An arginine at the start of a short helix is the most distinctive feature of this site, held between a glycine and, one turn on, an aspartate. It belongs to an actinobacterial S-adenosylmethionine decarboxylase, an enzyme of polyamine synthesis, and the sequence used may be only one domain of it.

Target sequence: MLSHGRPPSSDTNAVYGRHLMLRLGDVENGRSLDCPEAIEQYLTGLVTGIGMRILDGPHVSTEDSDPARYGHSGVVVLYESHAAVHTYPLMRAMFLDVFSCKSFDVADVVRITAAAFGSFRIVETNVLDRGTHWSTDAESELAAWHADR

That arginine is Arg31, with Gly30 and Asp34 as its helix neighbours and Glu28 and Asn29 in the loop before it. A second loop, from Asp64 to Arg69, mixes acids with Ser65, Pro67 and Ala68. Leu90 and Met91 add a greasy patch, and Arg92 follows on a strand. So the surface offers charge of both signs beside small hydrophobic areas. The binder is an antibody Fv, numbered straight along each chain.

Starting design, heavy chain then light chain: VH: DVQLQESGPSLVKPSQTLSLTCSVTGDSKTKRFLSWIRKFPGNRLEYMGFVSRNGRTTYNPSLKSRISITRDTSKNQYYLDLNSVTTEDTATYYCANALLDYWGQGTLVTVSA VL: DIVLTQSPATLSVTPGNSVSLSCRASQSIGDDLHWYQQKSHESPRLLIKYADELMSGIPSRFSGSGSGTDFTLSINSVETEDFGMYFCQQLDQMMLTFGGGTKLEIK

Co-folded model of the target and the binder:
Amino acid sequence: MLSHGRPPSSDTNAVYGRHLMLRLGDVENGRSLDCPEAIEQYLTGLVTGIGMRILDGPHVSTEDSDPARYGHSGVVVLYESHAAVHTYPLMRAMFLDVFSCKSFDVADVVRITAAAFGSFRIVETNVLDRGTHWSTDAESELAAWHADR
Amino acid sequence: DVQLQESGPSLVKPSQTLSLTCSVTGDSKTKRFLSWIRKFPGNRLEYMGFVSRNGRTTYNPSLKSRISITRDTSKNQYYLDLNSVTTEDTATYYCANALLDYWGQGTLVTVSA
Amino acid sequence: DIVLTQSPATLSVTPGNSVSLSCRASQSIGDDLHWYQQKSHESPRLLIKYADELMSGIPSRFSGSGSGTDFTLSINSVETEDFGMYFCQQLDQMMLTFGGGTKLEIK
């Protein structure tokens, strides 16, 4: 049985967690965008700085077969779910995902990201509540969904 | 280490096609793109374009109608074709890797009648 | 397009003295400025990435600074092997552009 990190609730508006998605442009610090070690340090500092615990990673992979796709992708698995980043140094751009069942402050994510990459323009922001009605009944709801198939 | 070597004619007549080969030898740890750069008399450098290992290209807009960069995957060779050359295309031509930390020795191409 | 302007075009120096070479971008480029050295009859060599990151194997007398539009390459106590051309370079939307170069020559 998966740990949810939240106490059970009878509230029908309960959710499993929150998913922050950012797209950043005009990123000032191209060195950090182009350095796998800096990305690993950033992911570690970010997730611990927002109160999460690392289960596995960070892991960073580089795509360098095509300059239009040149970049680095980092992921860290958390006890609370995950964080991931995709950097594109030639575009001065990055994407950031933070999905967690533990609450976190978006302003802290932005501040920590700016400390690592300098100034940037926030191009896109999406915040989703995921796992609507996720509670002590989640396994029962999944079983009902499977049975109805 | 990676070594890059340009080869081709040293003299080309105006209106002809300049054709150069870049041969890559040695231990390559990256599958990054290969670039062509030229240096004019007077020491100005111009980036000409690249070809990725998948054959995708990007060209300097000033050359786009005249340039072709290709690769022979079986020979680890890269090719530059520049059509309709003029005396203004006289330059030393270099190939270089994606990090621009490995450059060929360069080959001087003179365009004259 | 982004234009890189290097100054001076020629810099004459006595070995042992220190110099600074300037590169100015036509618009802000953050830290996207890289320095190359080209000695006579040699190919260009990358010295510094991202304004101030010294490449492995490059002597510590070389250093870089700046961000935005104004960048400087510094050479402390110039040695005779340092004479040659110096170019700045940036990457704009997958297309490299170079400055016009500074010739460092013996006084």

Everything said here about structure or binding was inferred by computation; none of it was observed in an experiment. Each variant was compared with the template, meaning the best design up to that point.

The first variant combined heavy-chain F33I in CDR-H1 with light-chain D31L in CDR-L1 and D52E in CDR-L2. The template had no reliably modelled pose, so the old contacts of all three residues were unknown. The variant was predicted to bind more weakly, and the template stayed. It had no trustworthy pose either, and the three changes cannot be separated.

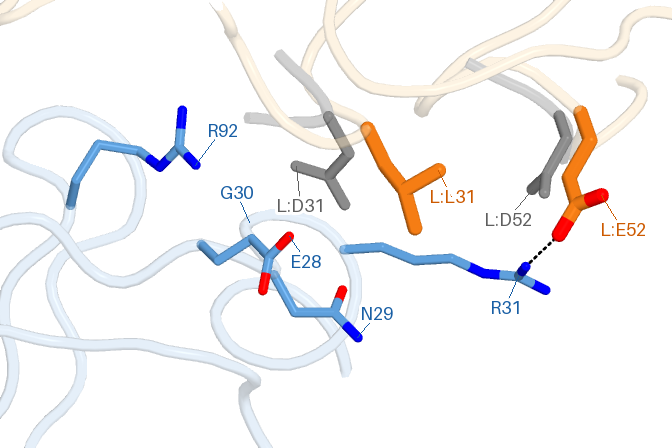
Light-chain D31L and D52E near the target's Glu28, Asn29, Gly30, Arg31 and Arg92, with old side chains in gray, new ones in orange and target residues in blue. In every panel, a dashed line is a polar contact in that particular model; the discussion ignores those that don't recur across predictions.

Next came a single change in CDR-H1, heavy-chain R32I, replacing a long cationic side chain with a greasy one. What Arg32 touched was again unknown. Predicted affinity was about level with the template, which was kept. Ile32 made no lasting contact with the target, and the models do not show why losing the charge mattered so little.

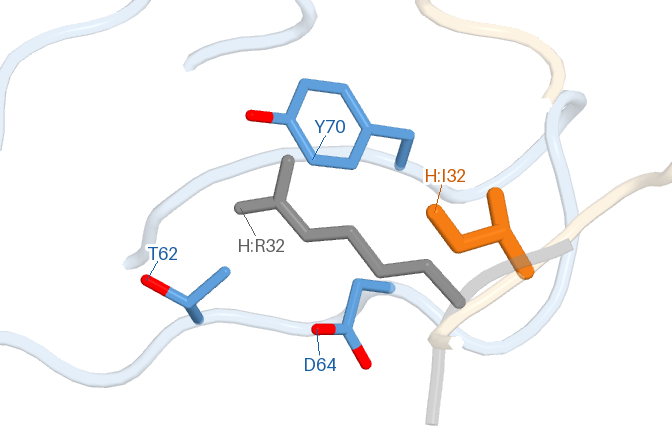
Heavy-chain R32I, with the target's Thr62, Asp64 and Tyr70.

One residue along, heavy-chain F33R put a charge where an aromatic ring had been, with no dependable record of the ring's contacts. Predicted affinity was lower, and the change was dropped. No reliable pose emerged, but loss of the aromatic side chain is a plausible cause.

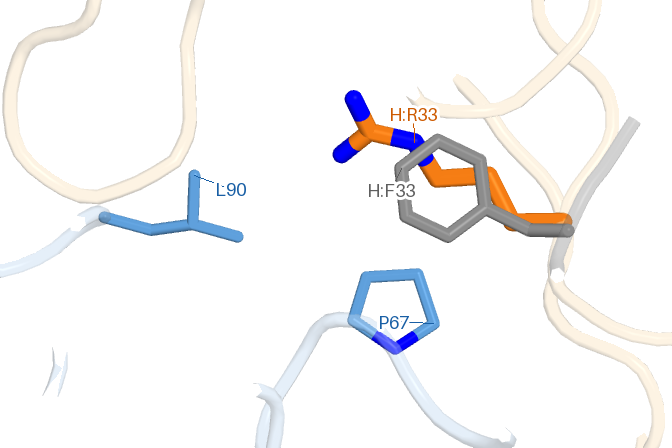
Heavy-chain F33R, with the target's Pro67 and Leu90.

Light-chain D31Y then exchanged the CDR-L1 aspartate for a large aromatic residue. Asp31's partners were still unresolved. This variant too was predicted to bind more weakly than the template and was not carried forward. With no firm pose, the likeliest reason is the loss of a negative charge facing a target surface that carries arginines.

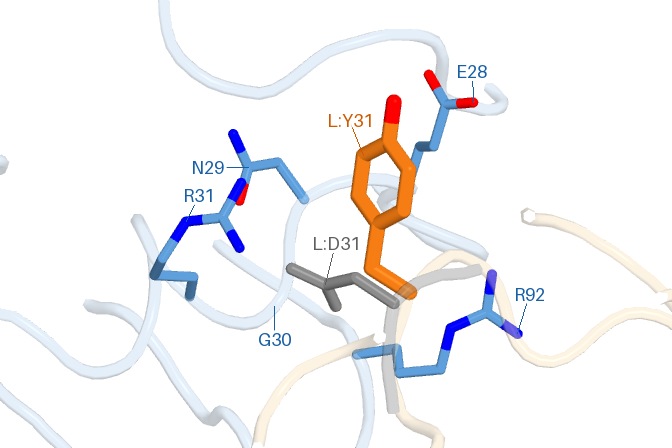
Light-chain D31Y, with the target's Glu28, Asn29, Gly30, Arg31 and Arg92.

Another variant joined heavy-chain R56L in CDR-H2 to light-chain I29Q and G30Y in CDR-L1. None of the three original residues had known contacts. The prediction put it on a par with the template, so nothing was adopted. The pose remained uncertain, leaving open whether the changes were neutral or offset one another.

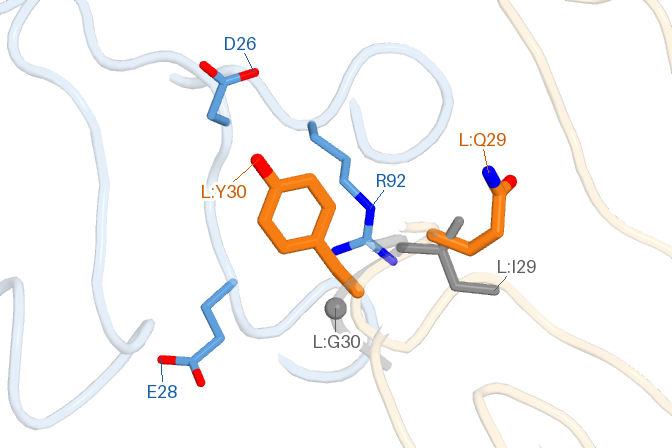
Light-chain I29Q and G30Y, with the target's Asp26, Glu28 and Arg92.

Two heavy-chain changes followed together: N54D in CDR-H2 and L100R in CDR-H3, adding one negative and one positive charge. The old residues' contacts were undefined. Predicted affinity was higher, and both changes entered the template. Asp54 now formed a salt bridge with the target's Arg69, though it also lay near Asp66, a like charge; Arg100 had no stable partner. The Arg69 pairing may have helped, but the two changes were never tested apart.

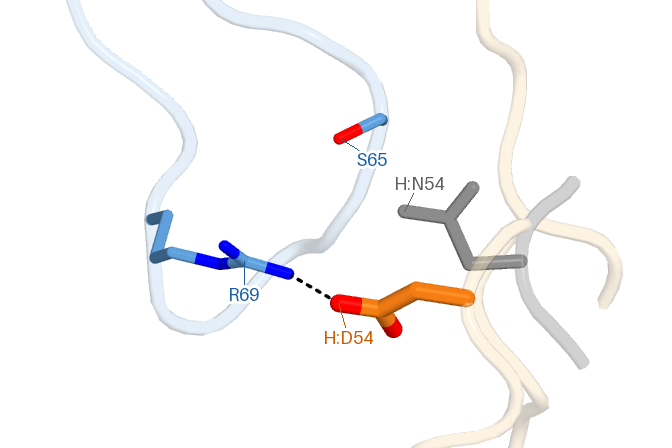
Heavy-chain N54D, with the target's Ser65 and Arg69.

With a pose now available, the next variant made three light-chain changes: S28L and D31Y in CDR-L1, and D52E in CDR-L2. In the template, Ser28 had no steady contact, Asp31 lay against Asn29 and hydrogen-bonded to the backbone of Gly30 and Arg31, and Asp52 formed a salt bridge with Arg31. The variant was predicted to bind more weakly, so the template was unchanged. The new residues could not be placed with confidence. Loss of Asp31's polar contacts may contribute, as D31Y alone had also scored poorly in the starting design, but the shares of the other two are unknown.

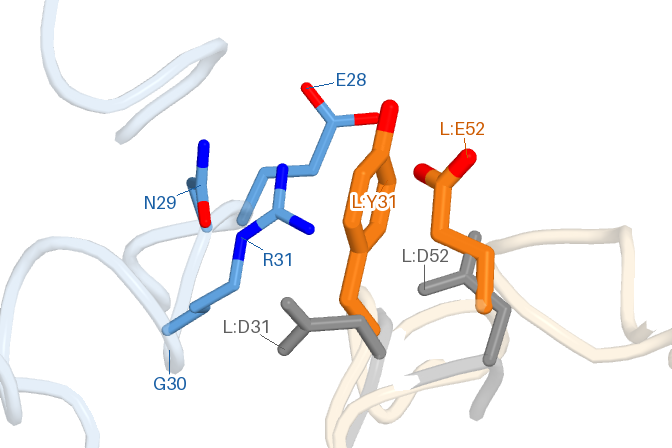
Light-chain D31Y and D52E, with the target's Glu28, Asn29, Gly30 and Arg31.

In CDR-H3, heavy-chain L99P replaced a leucine that rested against the target's Leu90. The variant was predicted to bind more tightly, and Pro99 joined the template. The proline itself had no steady contact. Elsewhere, the backbone of light-chain Ser28 gained a hydrogen bond to Arg92, and light-chain Ser67 gained one to Glu28. Those may account for the gain, but the contacts at position 99 do not.

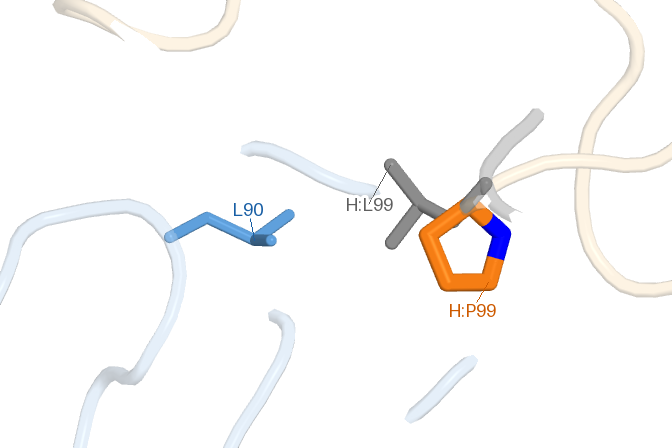
Heavy-chain L99P, with the target's Leu90.

Three changes then came at once: heavy-chain S52A and D54E in CDR-H2, and light-chain L96W in CDR-L3. Ser52 packed against Asp66, Asp54 by this stage only grazed Ser65, and Leu96 had no settled partner. Predicted affinity was higher, and all three were kept. Ala52 still packed against Asp66. Glu54 made a salt bridge with Arg69 and a hydrogen bond to Ser65, despite lying near the like-charged Glu63, while Trp96 covered Pro67. A salt bridge from light-chain Glu53 to Arg31 disappeared. Glutamate's extra length and tryptophan's larger surface could each have helped; the combination does not say which did.

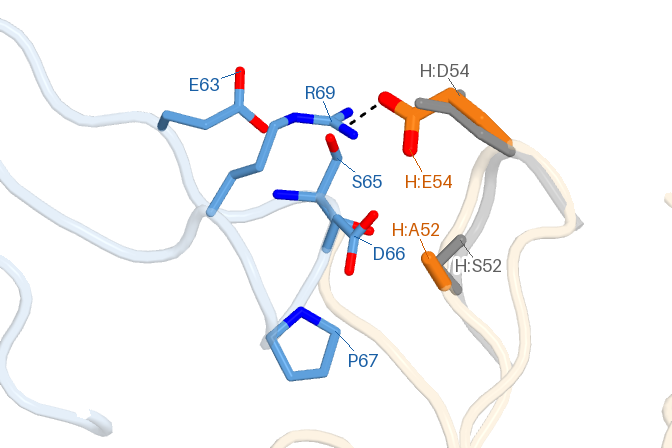
Heavy-chain S52A and D54E, with the target's Glu63, Ser65, Asp66, Pro67 and Arg69.

Heavy-chain R53Y changed a CDR-H2 arginine that packed against Ser65 and shared a backbone-to-backbone hydrogen bond with it. Predicted affinity barely moved, and Arg53 was retained. Tyr53 kept both contacts, which fits a position where the backbone does much of the work. Light-chain Glu53 regained its salt bridge with Arg31, while heavy-chain Arg32 lost its packing on Asp64.

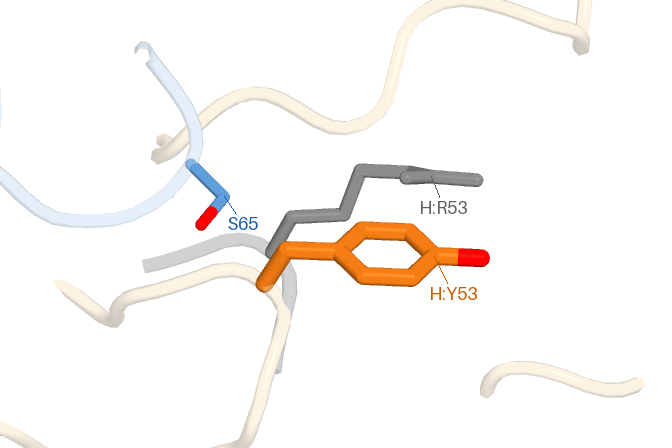
Heavy-chain R53Y, with the target's Ser65.

Light-chain D32S, in CDR-L1, replaced an acid that made only slight contact with Arg92. The variant was predicted to bind more tightly, and Ser32 became part of the template. The serine itself touched Gly30 and Arg92 only lightly. Heavy-chain Phe33 now packed against Ser65, and light-chain Glu53 again bridged to Arg31. These distant contacts may explain the gain, since the local ones do not.

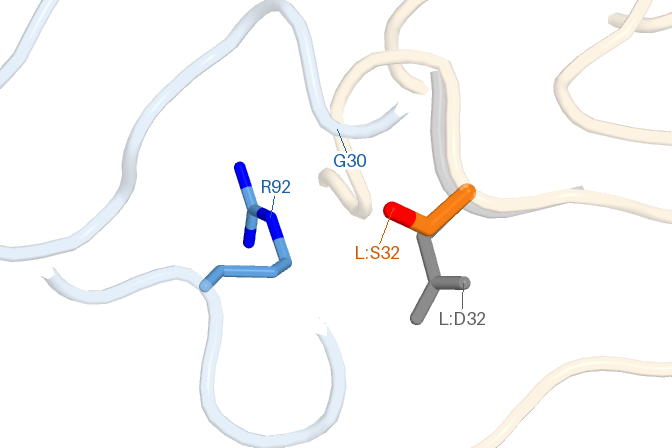
Light-chain D32S, with the target's Gly30 and Arg92.

Light-chain G30R then placed a long cationic side chain in CDR-L1, where the glycine had lightly touched Glu28 and Arg92. It was predicted to bind far more weakly and was rejected. Arg30 packed against Arg92, so repulsion between like charges is the probable reason. Asp31 and Ser32 gained polar contacts with Arg92, and Trp96 reached Leu90, but backbone hydrogen bonds from Ser28, Asp31 and Tyr50 to the target were lost.

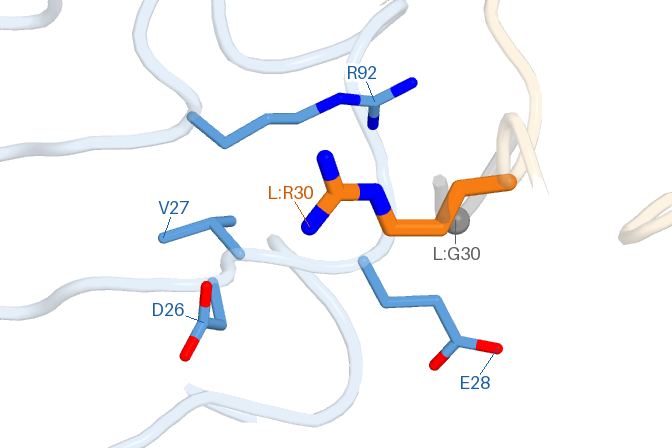
Light-chain G30R, with the target's Asp26, Val27, Glu28 and Arg92.

In CDR-L2, light-chain Y50N removed a tyrosine that packed over Gly30, Arg31 and Asp34, hydrogen-bonded to Asp34, and made a further hydrogen bond to Arg31 through its backbone. Predicted affinity was far lower, and Tyr50 stayed. Asn50 kept the backbone bond and some packing on Arg31, but lost contact with Gly30 and Asp34. The smaller side chain probably could not replace the ring's broad contact.

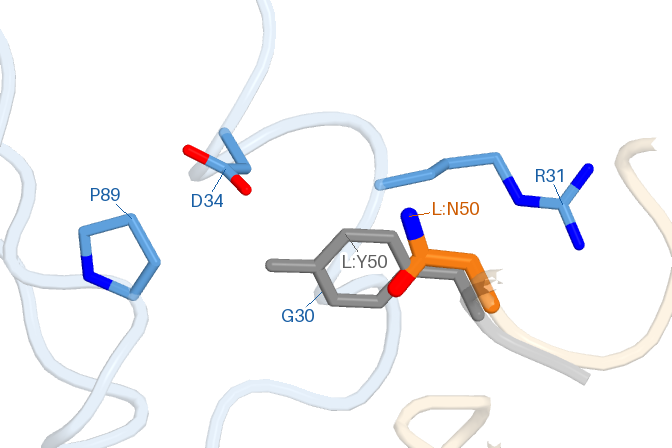
Light-chain Y50N, with the target's Gly30, Arg31, Asp34 and Pro89.

Heavy-chain E54P returned to CDR-H2, where Glu54 held its salt bridge with Arg69. The variant was predicted to bind more weakly, leaving the glutamate in place. Pro54 just brushed Ser65. A side chain without charge cannot pair with Arg69, which is the simplest explanation.

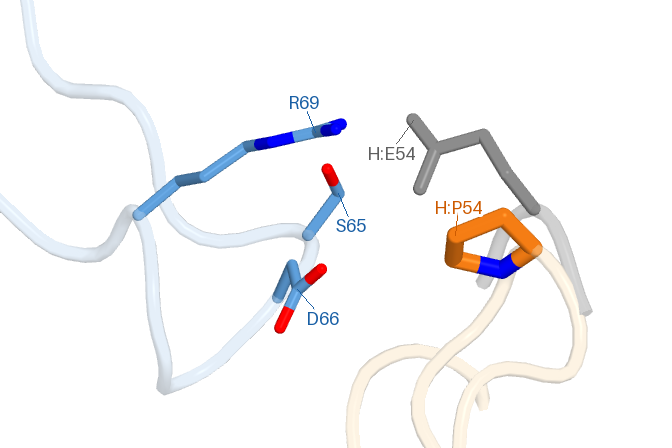
Heavy-chain E54P, with the target's Ser65, Asp66 and Arg69.

A last variant combined heavy-chain F33G in CDR-H1 with light-chain E53A in CDR-L2 and Q93K in CDR-L3. Phe33 packed against Ser65, Asp66 and Pro67; Glu53 packed on Arg31 and formed a salt bridge with it; Gln93 lay against Met91. The combination was predicted to bind more weakly, and the template stood. Gly33 and Lys93 kept only faint contacts, and Ala53 kept its packing but not the salt bridge. Heavy-chain Arg53 also lost its contacts with Ser65. Lost aromatic surface and lost charge pairing may both matter, in unknown proportion.

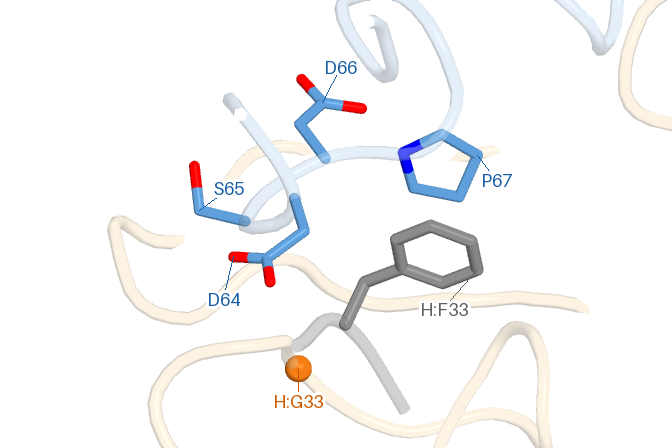
Heavy-chain F33G, with the target's Asp64, Ser65, Asp66 and Pro67.

The template at the end was therefore the variant that introduced light-chain D32S. It also carries heavy-chain S52A, N54E, L99P and L100R, and light-chain L96W, and its predicted affinity is far higher than that of the starting design.

Final design, heavy chain then light chain: VH: DVQLQESGPSLVKPSQTLSLTCSVTGDSKTKRFLSWIRKFPGNRLEYMGFVAREGRTTYNPSLKSRISITRDTSKNQYYLDLNSVTTEDTATYYCANAPRDYWGQGTLVTVSA VL: DIVLTQSPATLSVTPGNSVSLSCRASQSIGDSLHWYQQKSHESPRLLIKYADELMSGIPSRFSGSGSGTDFTLSINSVETEDFGMYFCQQLDQMMWTFGGGTKLEIK

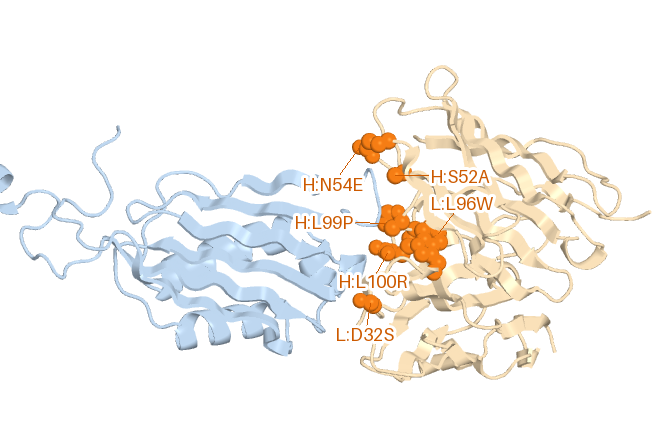
The whole final complex, with the target in pale blue, the binder in pale orange and the side chains that differ from the start as orange spheres.

For this target, the predictions favor a binder that answers its charges and covers the small surfaces between them. Around Arg31, light-chain Tyr50 is the best-supported anchor: it calls for a broad aromatic side chain that can also hydrogen-bond. Light-chain position 31 favors aspartate, as tyrosine alone was unfavorable. Asp52 and Glu53 also pair with Arg31 in the model, but their replacements were tested only in combinations.

On the second loop, heavy-chain position 33 favors phenylalanine over arginine; isoleucine and glycine also fared poorly, though only alongside other changes. Position 54 favors an acid facing Arg69, and proline there was unfavorable. Position 53 tolerates either arginine or tyrosine. Heavy-chain Arg56 and Arg100 form modelled salt bridges with Asp66 and Asp34, but neither has been tested on its own in this pose.

The clearest thing to avoid is a positive charge at light-chain position 30, close to Arg92. Tyrosine there was tolerated in a combination, so size alone may not be the problem. Light-chain Ser32 and heavy-chain Pro99 are favored although their own contacts are slight, a reminder that a useful change need not touch the target strongly itself.